Interviewer: How does a binder grip a site where greasy side chains lie among charges and exposed backbone? The target is a Mut7-C RNAse domain-containing protein from Hydrogenimonas: MNIEIKFVCDVHLARVAKYLRMLGFDTYYRNDISDDEIVARCRFGRIGVTCDRRLHERAPGSIVLLRCEDAVKQVKRISAIFDLARYARPFRRSLCCNRELLSIKKEECFGSIPKETYRWLNGFRQCPKCGKIYWQGTHAKRMRKKVYELLGLSEKIVDQVLKRGQSGDP

The starting design is a 72-residue minibinder: MEEFEKELFERLDKLKEKSNELLRELIEEYKKSKGGSKEAKKEYEENLKLHYLGVQLAKQFIIKEVKDKYKQ

Designer: It has to cover the nonpolar surface while finding partners for the polar groups it buries, here using two helices. All structures and effects on binding are computed, not measured.

Interviewer: In the binder's second helix, Gln56 lies against target Ile3 and Ile47 and hydrogen-bonds to the Gly45 backbone. What does Gln56 to Met do?

Designer: Computed binding goes up, and this design becomes the baseline. Met56 gives up the hydrogen bond and touches target Glu4, Ile5 and Ile47, while binder Leu53 also reaches Ile5. A flexible nonpolar chain probably suits these isoleucines better than an amide.

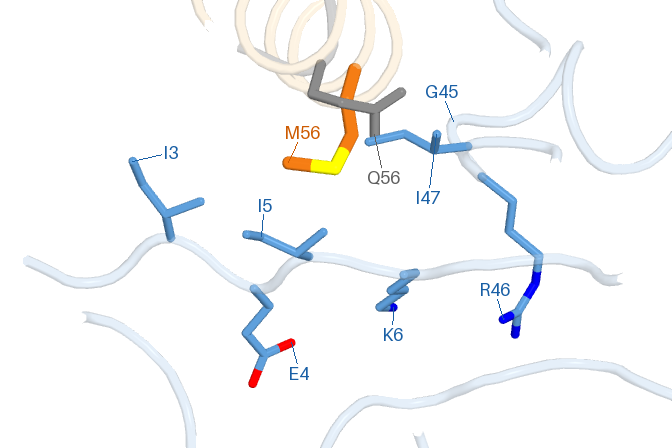
Gln56 to Met near target Ile3, Ile5 and Ile47, with the old side chain gray, the new one orange and target residues blue. Here and below, any dashes link polar atoms that lie close in one sampled model; only those that persist from model to model count as bonds in the text.

Interviewer: Further along that helix, Lys67 makes no lasting target contact. What about Lys67 to Ala?

Designer: It gives a poorer predicted binder. Alanine makes no lasting contact either, so the contacts don't explain the loss.

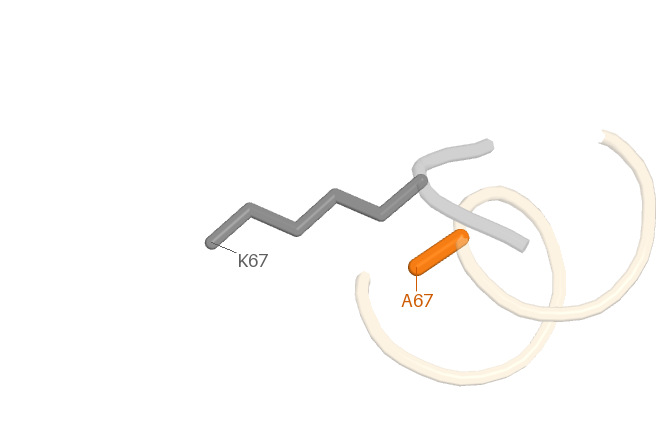
Lys67 to Ala, with no target residue close enough to draw.

Interviewer: Binder Arg24, in the first helix, rests on target Pro60. Binder Lys59 touches target Arg43 and Gly45 and hydrogen-bonds to Ser62 and the Cys42 backbone. What happens with Arg24 to Val plus Lys59 to Glu?

Designer: The modelled interface deteriorates sharply, and the binder can't be placed reliably. Glutamate cannot donate lysine's hydrogen bonds, a plausible cause, but either mutation could be responsible.

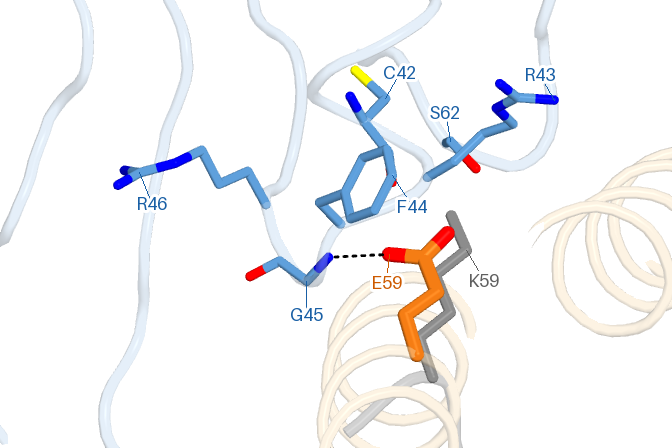
Lys59 to Glu near target Cys42, Arg43, Gly45 and Ser62.

Interviewer: And Val55 to Gly? That second-helix valine only grazes target Gly61 and Ser62.

Designer: It is expected to hurt. Glycine has no steady contact, and the first helix shifts its grip: Lys16 gains target Arg58 and Ala59, while Asn20 loses Ala59 and Arg24 loses Pro60. Glycine may loosen the helix or its packing.

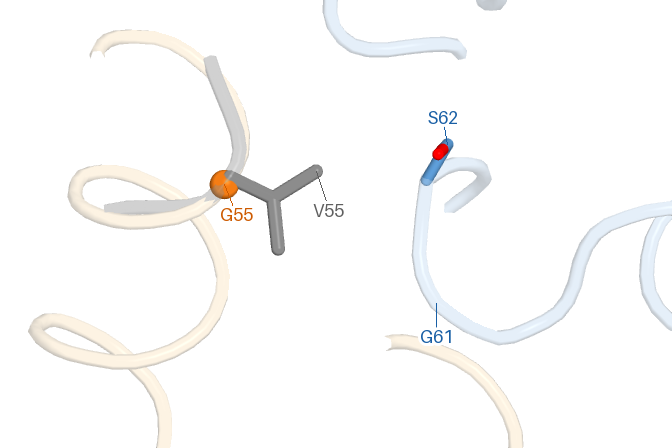
Val55 to Gly beside target Gly61 and Ser62.

Interviewer: Leu8, in the first helix, leans on target Phe44. How does Leu8 to Phe fare?

Designer: Computed binding goes down a long way. The new ring still touches Phe44, so the contacts offer no clear cause; it may be too bulky there.

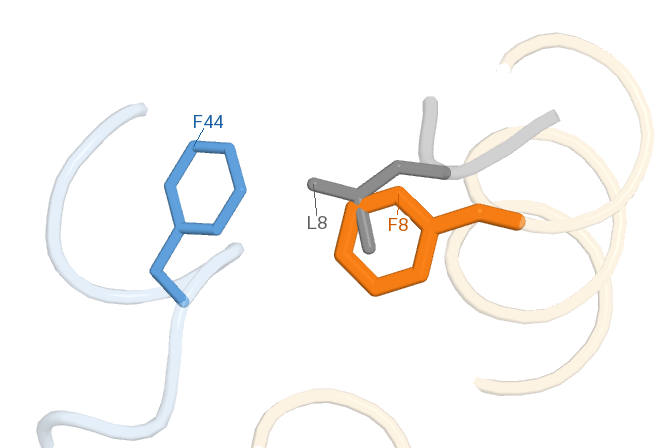
Leu8 to Phe beside target Phe44.

Interviewer: Binder Asp13 forms a salt bridge with target Arg43. Suppose Asp13 to Gln comes with Arg24 to Met, at the Pro60 contact?

Designer: That is a far poorer predicted binder, with no dependable docking arrangement. Losing the salt bridge could matter, but both designs that replace Arg24 fare badly, and neither isolates it.

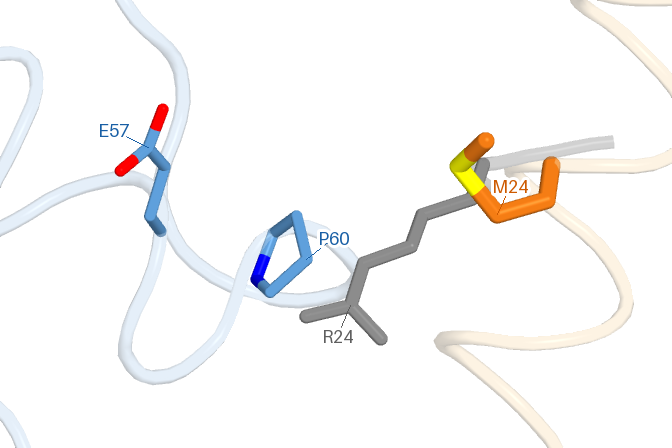
Arg24 to Met near target Glu57 and Pro60.

Interviewer: What about Leu8 to Asp with Val55 to Ala, changing the binder's contact with Phe44 and its light touch on Gly61 and Ser62?

Designer: The pair is expected to hurt greatly. Asp8 loses Phe44, although binder Phe4 picks it up, and Ala55 just brushes Gly61. A carboxylate is probably a poor partner for that ring, but the alanine may contribute too.

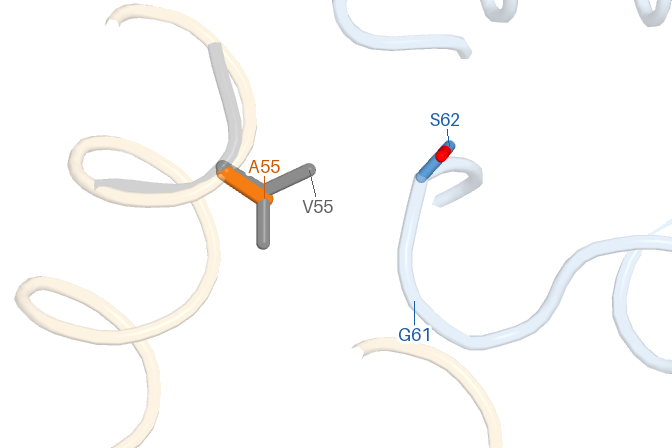
Val55 to Ala beside target Gly61 and Ser62.

Interviewer: Tyr52, in the second helix, hydrogen-bonds to the target backbone at Pro60 and Ile63 and lies against Gly61 through Val64 and Phe82. Ile27, in the first, skims target His56. What follows from Ile27 to Ala with Tyr52 to Lys?

Designer: Computed binding drops steeply, and no convincing complex emerges. Putting a charge in place of such a well-connected ring is the likelier cause, though the mutations aren't separated.

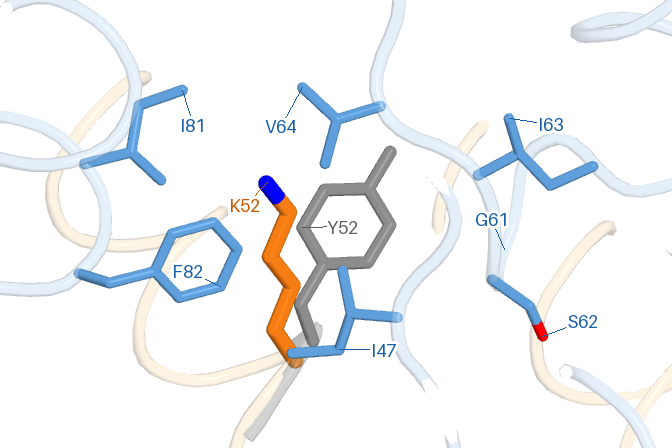
Tyr52 to Lys, laid onto the earlier design's pose, near target Ile63, Val64 and Phe82.

Interviewer: Second-helix Lys49 touches target Ile81 and forms a salt bridge with Asp83. What does Lys49 to Arg bring?

Designer: The modelled interface improves, so Arg49 joins Met56 in the baseline. The salt bridge goes, as does Met56's contact with target Ile47, but arginine lies against Ile81 and Phe82 and hydrogen-bonds to the Ile81 backbone. Its longer reach and broad, positive tip may suit this end of a target helix.

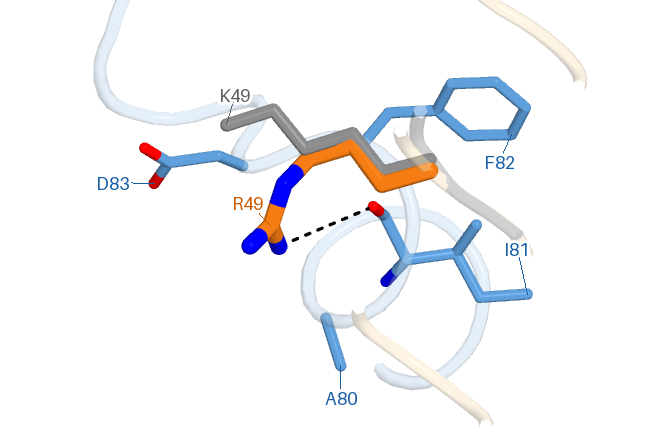
Lys49 to Arg near target Ile81, Phe82 and Asp83.

Interviewer: Binder Met56 now sits on target Ile5, and binder Gln60 scarcely reaches Glu4. What about Met56 to Trp with Gln60 to Met?

Designer: The design is a much poorer predicted binder, and its placement becomes uncertain. Tryptophan may be too large where methionine fits, though an effect of Met60 can't be excluded.

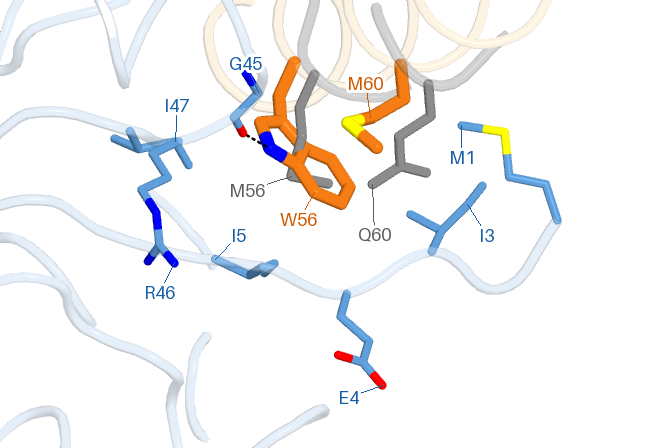
Met56 to Trp and Gln60 to Met near target Ile3, Glu4, Ile5 and Ile47.

Interviewer: And Arg49 to Leu, where arginine has that backbone bond and covers target Ile81 and Phe82?

Designer: Computed binding falls markedly. Leucine touches both residues but cannot make the bond, and binder Tyr52 loses its hold on target Ile63. Nonpolar contact alone seems insufficient here.

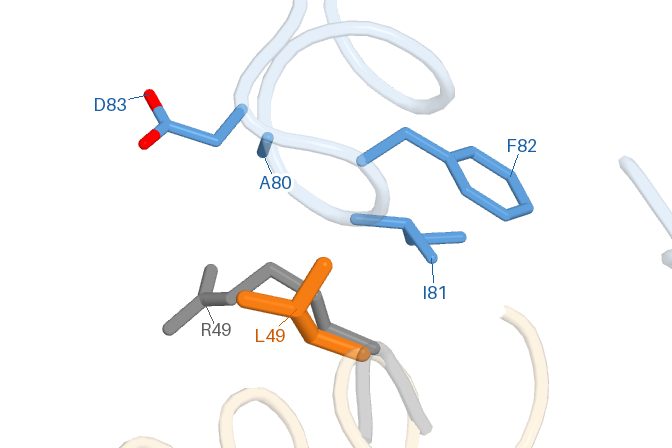
Arg49 to Leu near target Ile81 and Phe82.

Interviewer: Tyr52 to Phe removes just a hydroxyl from the binder residue bonded to target Pro60 and Ile63. What happens?

Designer: The modelled interface deteriorates severely. The ring keeps its neighbors and adds target Ile47, but both backbone hydrogen bonds vanish. That suggests the hydroxyl satisfies polar groups that the ring buries.

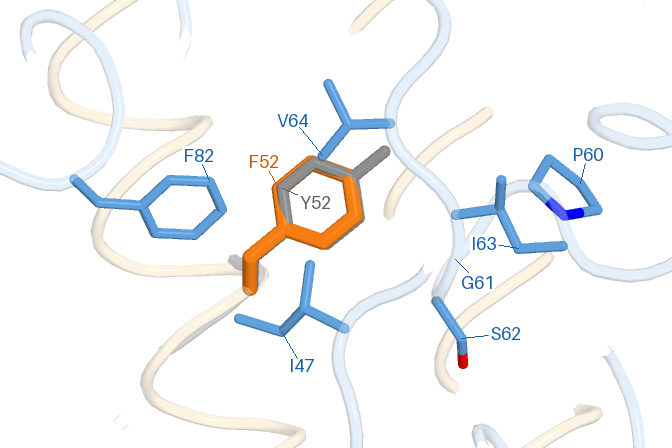
Tyr52 to Phe among target Ile47, Pro60, Ile63 and Phe82.

Interviewer: First-helix Lys16 brushes target Val39, Arg58 and Ala59, while second-helix Glu45 forms a salt bridge with target Arg77. How do Lys16 to Asn and Glu45 to Leu fare together?

Designer: They make a better predicted binder, and both enter the baseline. Asn16 lightly touches target Arg43 and Ser62, and Leu45 grazes Arg77, Ala80 and Ile81. Removing a positive charge near target arginines may help, as may adding nonpolar surface near Ile81, but such faint contacts don't settle it.

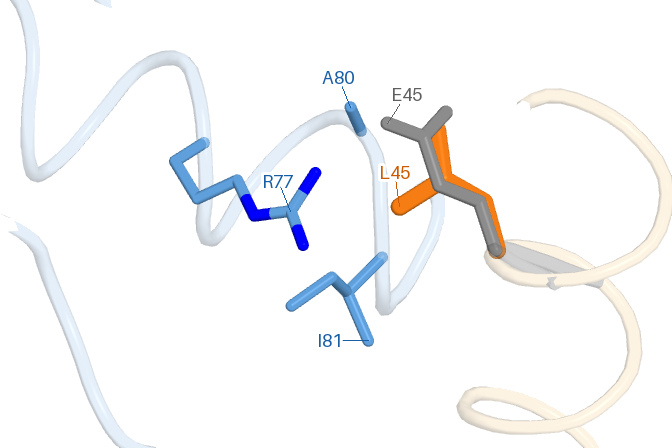
Glu45 to Leu near target Arg77, Ala80 and Ile81.

Interviewer: Phe9, in the first helix, presses against target Arg43 and Phe44. What about Phe9 to Ile?

Designer: Computed binding is about level, so the baseline keeps Phe9. Isoleucine loses those contacts, but binder Ser19 gains a hydrogen bond to the target's Gly61 backbone and Tyr52 reaches target Ile47, perhaps compensating.

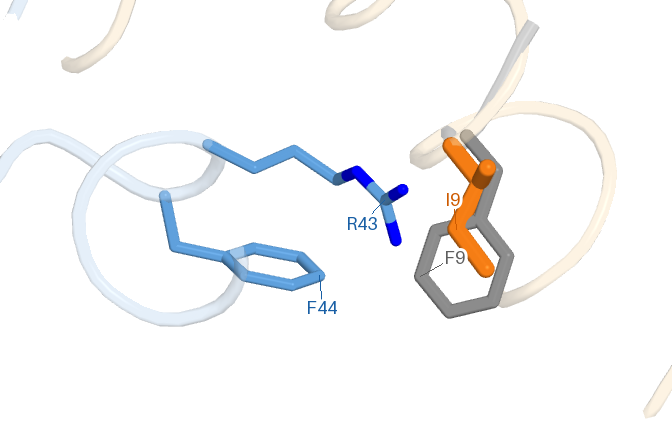
Phe9 to Ile near target Arg43 and Phe44.

Interviewer: And Leu48 to Lys, where the second helix meets target Ile81?

Designer: The modelled interface is about as good, and Leu48 stays. Lysine still touches Ile81, probably through its hydrocarbon stem. Binder Arg49 loses its backbone bonds, by now to target Ala80 and Ile81, so those bonds alone may not explain arginine's advantage.

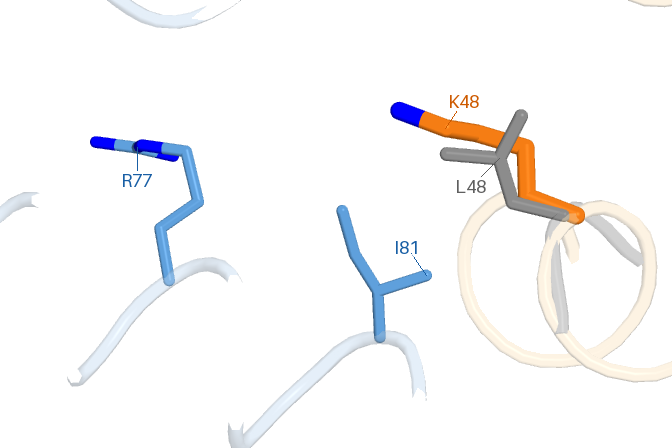
Leu48 to Lys near target Arg77 and Ile81.

Interviewer: Which design comes out best overall?

Designer: The one combining Lys16 to Asn, Glu45 to Leu, Lys49 to Arg and Gln56 to Met. It is a far better predicted binder than the start, with a confidently modelled interface: MEEFEKELFERLDKLNEKSNELLRELIEEYKKSKGGSKEAKKEYLENLRLHYLGVMLAKQFIIKEVKDKYKQ

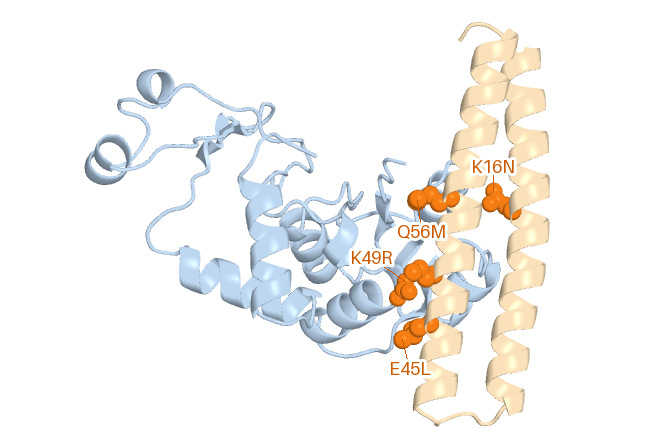
The final complex, with the target pale blue, the binder pale orange and side chains that differ from the start as orange spheres.

Interviewer: So what does this target want from a binder?

Designer: The predictions favor tyrosine at binder position 52, with a ring to cover the target's Gly61 to Val64 stretch and a hydroxyl to bond to backbone. They prefer arginine at 49, against target Ile81 and Phe82, flexible nonpolar methionine at 56, by Ile5, and leucine at 8, on Phe44. They also support keeping the binder's polar contacts through Asp13, Arg24 and Lys59, though that evidence comes from paired mutations.

Positions 9 and 48 each tolerate the substitution tried. The predictions argue against phenylalanine at 8 or 52, leucine at 49, glycine at 55 and alanine at 67, and, less certainly, against a charge at 8 or 52 or a bulky ring at 56.